# Designing a minibinder against a putative restriction endonuclease domain

The target is a putative restriction endonuclease domain-containing protein from Chthoniobacter flavus.

Target sequence: MTAAEFFLLPEGPPYFQLLDGDLYVSPSPRRYHQKLILRLAVLLQTYLDRTLLGEIYVAPSDVIFTEDTILNPDIYYVSRERMGILTDQGAEGAPDLVVEVLLPSTAKLDLGRKREVYAESGVKEMWVVSPKTSAVEIYRFPENPNEPVAVIGFGSSLTSPIFPGLVLLVSDLFKD

Starting binder sequence: GTIRLTLKPEDYPILIRLIREIAAAYRADPGGTPEAMSDAPMDLAQAYADSGSLEPLLEAYRRWERERAQ

Modelled complex:
């Protein structure tokens, strides 16, 4: 399937992604998955309202990586300098950060081929939010495309060079 | 869960047409559409994943279309 064919599909639900020319079809997200995305998005948005470093968007928002790969990261961040990639539908090009909240049904894809695409396309960081372990795995692709550089547990704080001065307590993400 | 579809190049336009026709039928008469048909694109995707062919999908869709028209 090409990008031109992909854009003929109706808006969700179900939701569509294109990965290496293969169509992926997903049901509506579960309530708890949406809650985690919302919490993290609020924490990041509060920081960005203060710092004005860039913008975040939440799924569904089509990010075009190539003619045969169009993905909907749970959250993506584009720095102010790179906002030229933003479109009415989402983005054309690699965001600076992508965030994936794991589901059992998609974890292999998120940690496998999707991670490789993000690294190859020039995404700087990927945050993998694990509800199972109450932790965030941080990939910093310029340093290591294959392994997380940190795993931030429930009682610890997340920091990133993308967000100077941000200190995100991981337990705040997983609160009730 | 999420369903991966790897179709022959000629089959993608047919699948897209089917998904669009079902979405349009639901918008035109949501009260006359069975609850199961609100998930019909997922059911179509699953049927293709199981058989590797669009023919079972096309036959199921034509049957549904005939029943709705009656």
């Amino acid at each position: 399937m090409t990008a031109a064919e992909f854009f003929l599909l109706p808006e969700g639900p179900p939701y569509f992604q294109l990965l290496d020319g293969d169509l992926y079809v997903s049901p509506s997200p579960r309530r708890y998955h949406q809650k985690l995305i919302l919490r993290l998005a609020v924490l990041l948005q509060t920081y960005l309202d203060r710092t004005l470093l860039g913008e975040i968007y939440v799924a569904p928002s089509d990010v075009i990586f190539t003619e045969d790969t169009i993905l909907n990261p749970d959250i993506y961040y584009v720095s102010r300098e790179r906002m030229g990639i933003l479109t009415d539908q989402g983005a054309e090009g690699a965001p600076d950060l992508v965030v994936e909240v794991l589901l059992p049904s998609t974890a292999k894809l998120d940690l496998g081929r999707k991670r490789e695409v993000y690294a190859e396309s020039g995404v700087k960081e990927m945050w993998v939010v694990s509800p199972k372990t109450s932790a965030v795995e941080i990939y910093r692709f310029p340093e290591n495309p294959n392994e997380p550089v940190a795993v931030i547990g429930f009682g610890s704080s997340l920091t990133s060079p993308i967000f100077p001065g941000l200190v995100l307590l991981v337990s705040d993400l997983f609160k009730d | 869960g999420t369903i991966r579809l790897t179709l022959k190049p000629e089959d993608y336009p047919i699948l897209i047409r089917l998904i669009r026709e079902i979405a349009a039928a639901y918008r035109a008469d949501p009260g006359g559409t069975p609850e199961a048909m609100s998930d019909a694109p997922m059911d179509l995707a699953q049927a293709y994943a199981d058989s590797g062919s669009l023919e079972p999908l096309l036959e199921a869709y034509r049957r549904w279309e005939r029943e709705r028209a009656q």

Every structure here, and every reported gain, loss or neutral effect, is a computational estimate rather than a measurement.

## The paired strands

The binder's strand residue R4 forms a salt bridge with target D22 and a hydrogen bond to target Y24. Next to it, L5 rests against target L23, their backbones hydrogen-bonded. What does R4L/L5M do?

Result: The design is predicted to bind worse, and the starting sequence remains the baseline. No reliable binding arrangement emerges, so new contacts are unknown. Leucine cannot make arginine's polar bonds, a plausible cause, though the edits are not separated here.

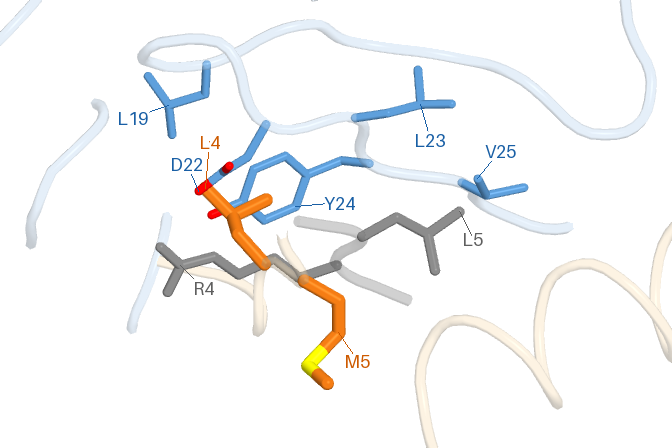
R4L/L5M laid onto the earlier design's pose near target D22, L23 and Y24, with old side chains gray, new ones orange and target residues blue. Each close-up shows one of several predicted models, with close polar atoms joined by dashes; a bond that most other predictions lack is treated as absent in the text.

## The helices

Binder G1 only grazes target V25, P27 and S105, while I19, in the first helix, meets target L9, P10 and F16. How does G1S/I19F fare?

Result: A large predicted gain makes this the baseline. S1 stays peripheral, F19 keeps the same partners, and binder M42 loses target P14. An aromatic ring may fill this nonpolar patch more fully, although neither edit is tested alone.

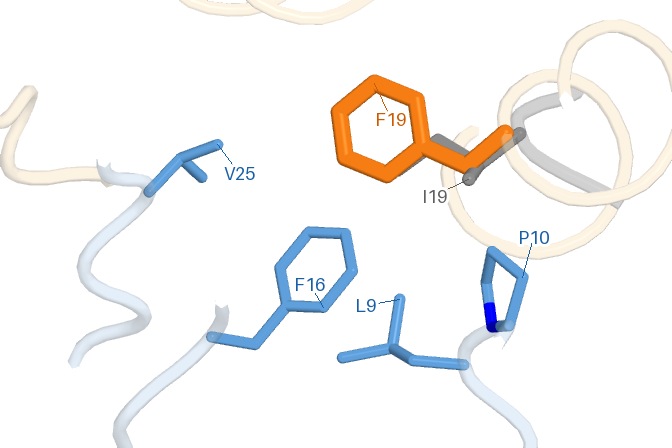
I19F beside target L9, P10, F16 and V25.

I16, in the binder's first helix, nestles among target M1, E5, L8 and L9. M37, in the second, touches target P13. What happens with I16Y/M37F?

Result: Binding is predicted to be far worse, and the model cannot place the binder with confidence. Tyrosine may be too bulky for the enclosed site at 16, but the ring at 37 could also be responsible.

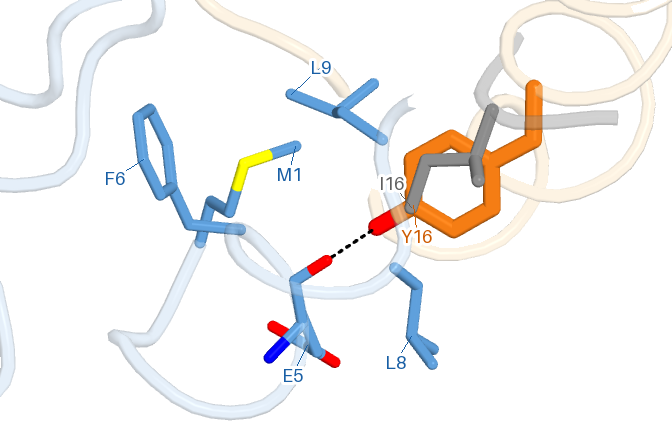
I16Y among target M1, E5, F6, L8 and L9.

Binder F19 lies against target L9, P10 and F16, whereas R27, in the same helix, has no consistent target partner. Where does F19L/R27N lead?

Result: It leads to a large predicted loss. L19 keeps target P10 and F16 but misses L9, and N27 makes no lasting contact. Elsewhere, binder L5 gains target V25 and M37 loses target P13. Both designs that alter position 19 are consistent with a preference for the ring, though each carries a second edit.

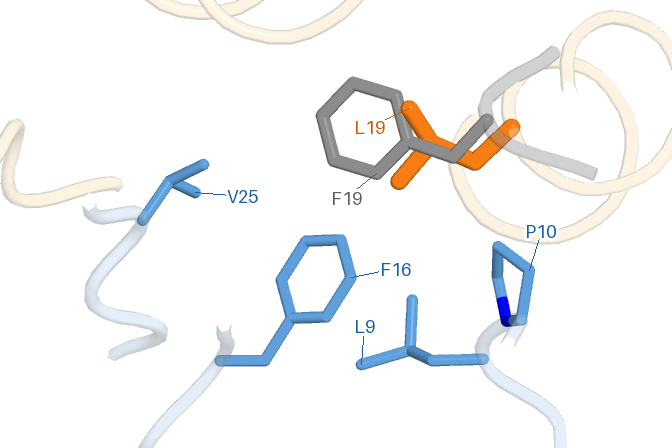
F19L with target L9, P10, F16 and V25.

P41 sits in the binder's second helix, against target P14. What is the effect of P41I?

Result: The edit is expected to help and joins the baseline. I41 still meets target P14, while binder P34 and S38 gain target P13 and binder L7 gains target L23. Replacing proline restores a backbone hydrogen-bond donor, which may let the helix settle better against the target's loop.

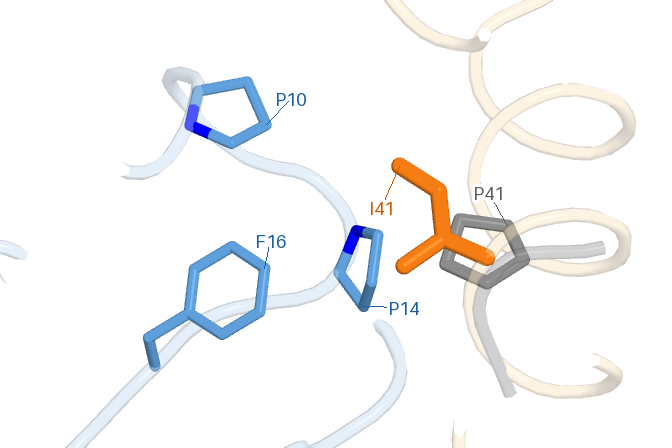
P41I near target P10, P14 and F16.

## Along the binder's strand

Just before the strand, binder T2 leans on target Y24 and hydrogen-bonds to target S26. Does T2I change anything?

Result: Predicted binding is about the same, so T2 stays. I2 keeps target Y24 and trades the hydrogen bond for contact with target T106, while binder L7 loses target L23. The added nonpolar contact may offset what is lost.

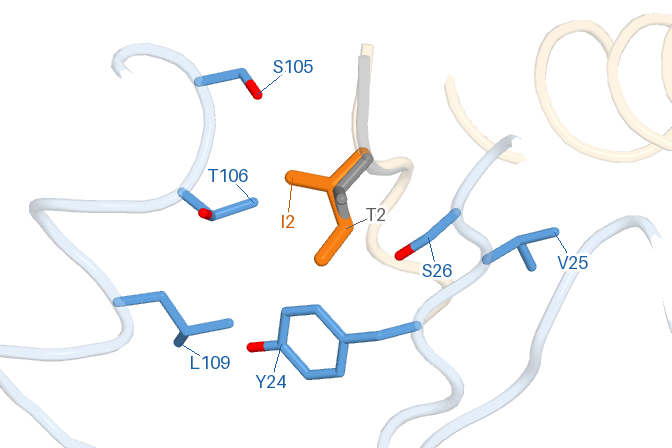
I2 from the T2I edit beside target Y24, S26 and T106.

Binder I3 pairs with target V25 through a backbone hydrogen bond. How much does its side chain matter, judging by I3D?

Result: The edit is expected to hurt. The backbone bond survives, so the contacts do not explain the loss. Aspartate favors strands less than isoleucine does, and its charge may be unwelcome beside a valine.

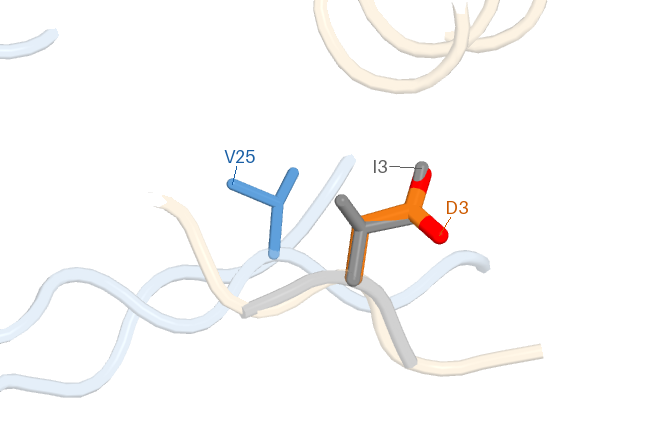
I3D next to target V25.

Binder L5 meets target L23 through both backbone and side chain. What does L5M do on its own?

Result: There is no clear predicted change, and leucine is kept. M5 preserves both interactions, as suits a flexible nonpolar residue of similar size. This points toward R4L as the problem in R4L/L5M, although the baseline has changed since then.

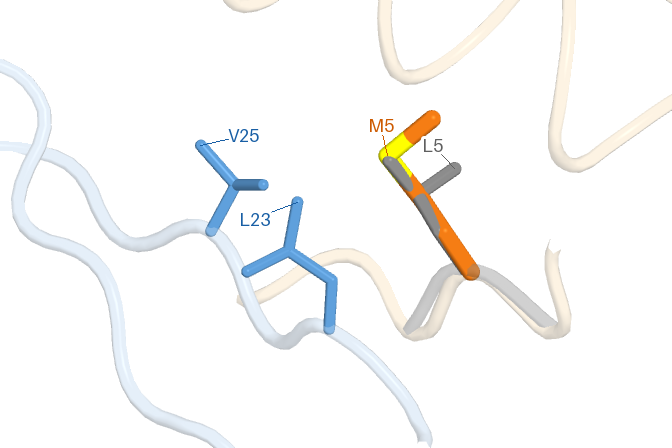
L5M with target L23 and V25.

## Beside the target's N-terminus

In the binder's first helix, Y12 touches target M1 and E5 and hydrogen-bonds to the backbone of M1. What follows from Y12R?

Result: The design is predicted to bind better and becomes the baseline. R12 keeps both neighbors and replaces the hydrogen bond with a salt bridge to target E5. Binder T6 loses its packing against target D22, and L7 its contact with target L23. The charge pairing may contribute, as may simply removing the tyrosine ring.

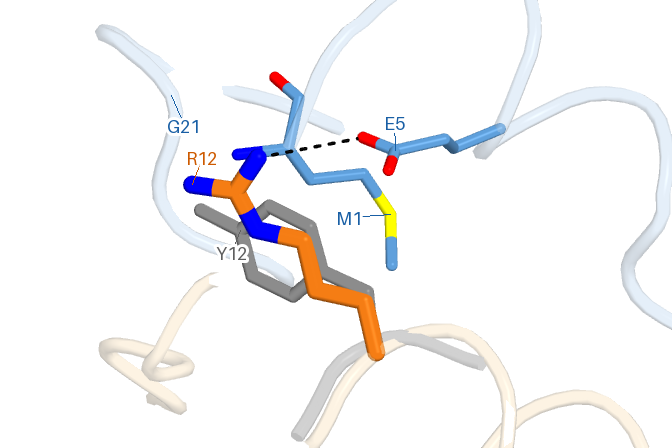
Y12R near target M1, E5 and G21.

## The strand and its neighbors

Back on the strand, binder L5 still lies against target L23, backbone bonded to backbone. How does the site respond to L5Y?

Result: The predicted loss is large. Y5 retains both interactions and also reaches target V25, so an extra contact need not mean a better fit. Since methionine is tolerated, the likely difficulty is tyrosine's rigid bulk or its polar hydroxyl.

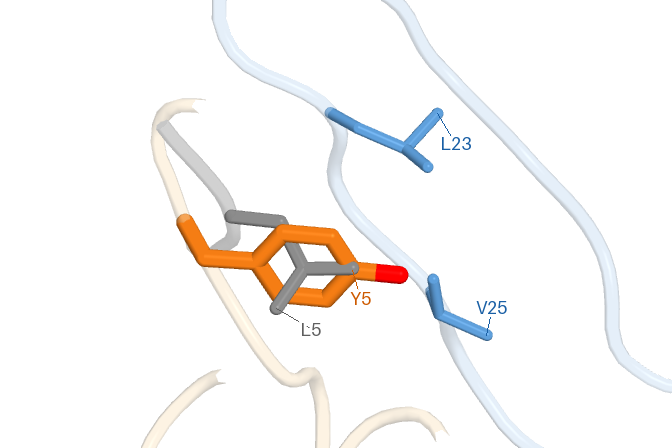
L5Y beside target L23 and V25.

Binder R4 bonds to target D22 and Y24, and S38, in the second helix, touches target P13 and P14. What comes of R4Y/S38V?

Result: This pair is predicted to bind worse. Y4 rests on target Y24 but loses the hydrogen bond and all contact with D22. V38 adds target P27, while binder P34 loses target P13 and M42 loses target S26. Both designs lacking R4 do worse, which suggests its polar bonds matter, though neither isolates it.

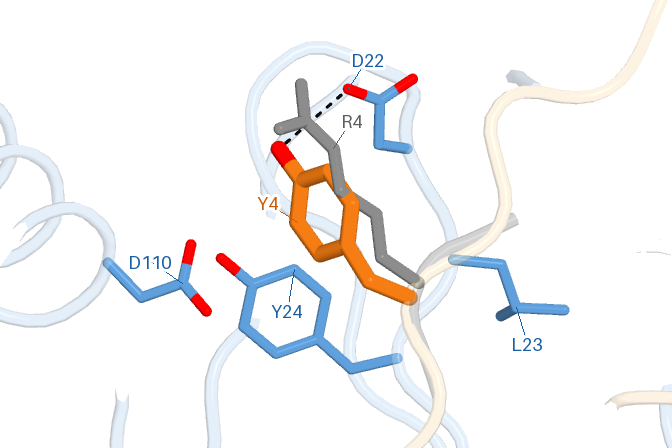
R4Y near target D22, L23, Y24 and D110.

Just past the strand, binder T6 hydrogen-bonds to target D22. What about T6S?

Result: The prediction is essentially unchanged, and threonine stays. Serine also carries a hydroxyl and keeps the bond, so threonine's methyl group appears dispensable.

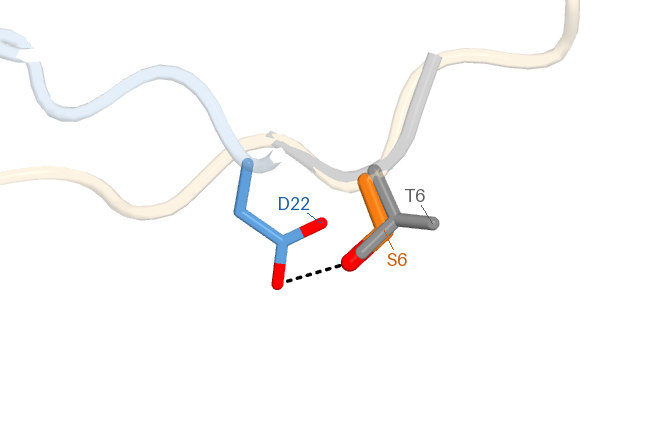
T6S next to target D22.

## The face of the second helix

Binder A45 sits against target V25. What does the longer side chain of A45L do?

Result: The design is predicted to bind far worse. L45 reaches target F16 as well as V25, but binder R12 loses its packing against target E5, and M42 loses target S26. Leucine probably overfills a tight space and shifts the binder.

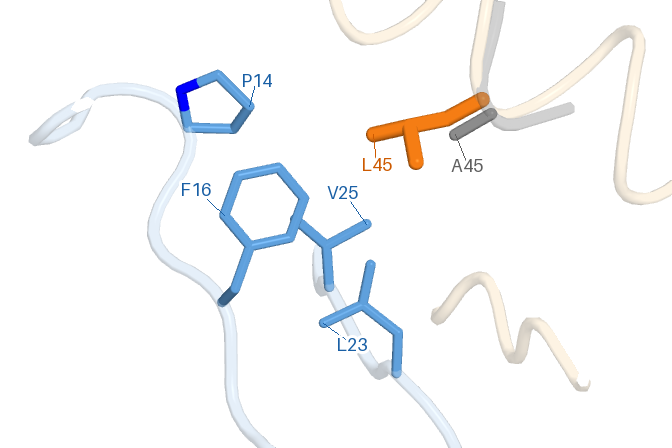
A45L among target P14, F16, L23 and V25.

With binder S38 against target P13 and P14, and A45 against target V25, how does S38I/A45F perform?

Result: This too is a large predicted loss. I38 exchanges target P14 for P27, and F45 adds target F16. The first helix rearranges its contacts: F19 gains target L9 and P14 and R20 gains target P10, but I16 loses target M1 and E5, and R12 no longer packs against E5. Crowding at 45 would fit the A45L outcome, though I38 may share the blame.

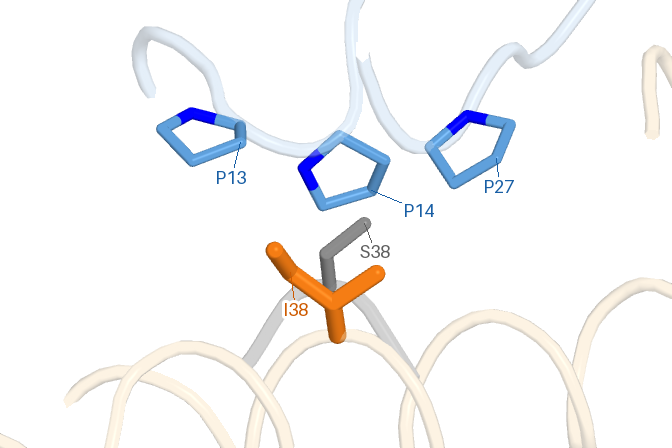
S38I beside target P13, P14 and P27.

## The edges of the interface

Binder T2 touches target Y24 and bonds to S26, while R12 lies along target M1 and forms a salt bridge with E5. What is the net effect of T2M/R12A?

Result: The two edits together are predicted to be neutral and are not kept. M2 drops the hydrogen bond but contacts target Y24, T106 and L109. A12 scarcely reaches target M1 and E5, and binder T6 again packs against target D22. Either M2 compensates for the missing salt bridge, or the benefit of Y12R comes largely from removing tyrosine.

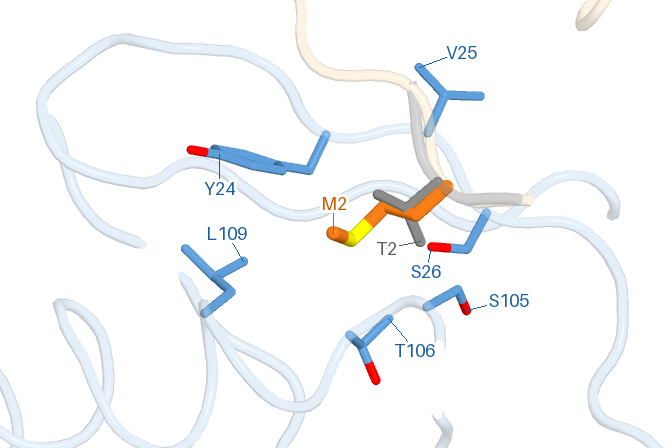
T2M near target Y24, S26, T106 and L109.

P34, early in the binder's second helix, touches target P13. Does P34F make a difference?

Result: Predicted binding holds steady, and the baseline stands. F34 still meets only target P13, while binder M42 gains target P27 and T6 packs closer to target D22. This position probably has room for a ring but offers it little extra surface.

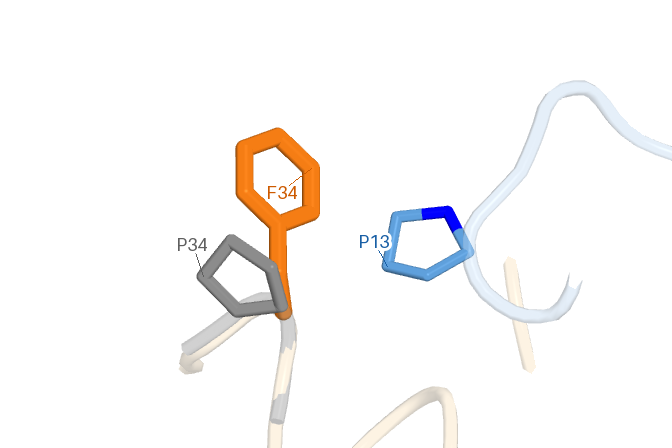
P34F beside target P13.

## What this target wants from a binder

The best design carries G1S/Y12R/I19F/P41I. It has a confidently modelled interface and is predicted to bind far better than the starting design.

Final binder sequence: STIRLTLKPEDRPILIRLFREIAAAYRADPGGTPEAMSDAIMDLAQAYADSGSLEPLLEAYRRWERERAQ

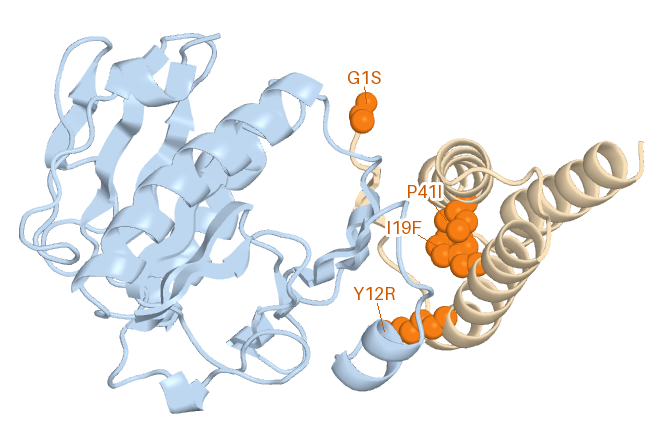
The final complex, with the target pale blue, the binder pale orange and the side chains that differ from the start as orange spheres.

The predictions favor a binder strand whose positions 3 and 5 pair with the backbone of target V25 and L23. Isoleucine suits 3, and leucine or methionine suits 5. Arginine at 4 appears valuable for engaging target D22 and Y24, and either threonine or serine at 6 supplies another bond to D22.

On the binder's first helix, they favor phenylalanine at 19 against target P10 and F16, and keeping isoleucine at 16, though both conclusions rest on paired edits. Arginine is preferred to tyrosine at 12, but its salt bridge may not be essential. On the second helix, isoleucine is favored over proline at 41, beside target P14, and a small alanine at 45, against target V25. Binder positions 2 and 34 appear permissive.

The predictions argue against aspartate at binder position 3, tyrosine at 5 and bulk at 45, and less firmly against replacing R4 or enlarging I16 or S38. On this surface, a side chain that fits the available space tends to do better than one that merely touches more residues.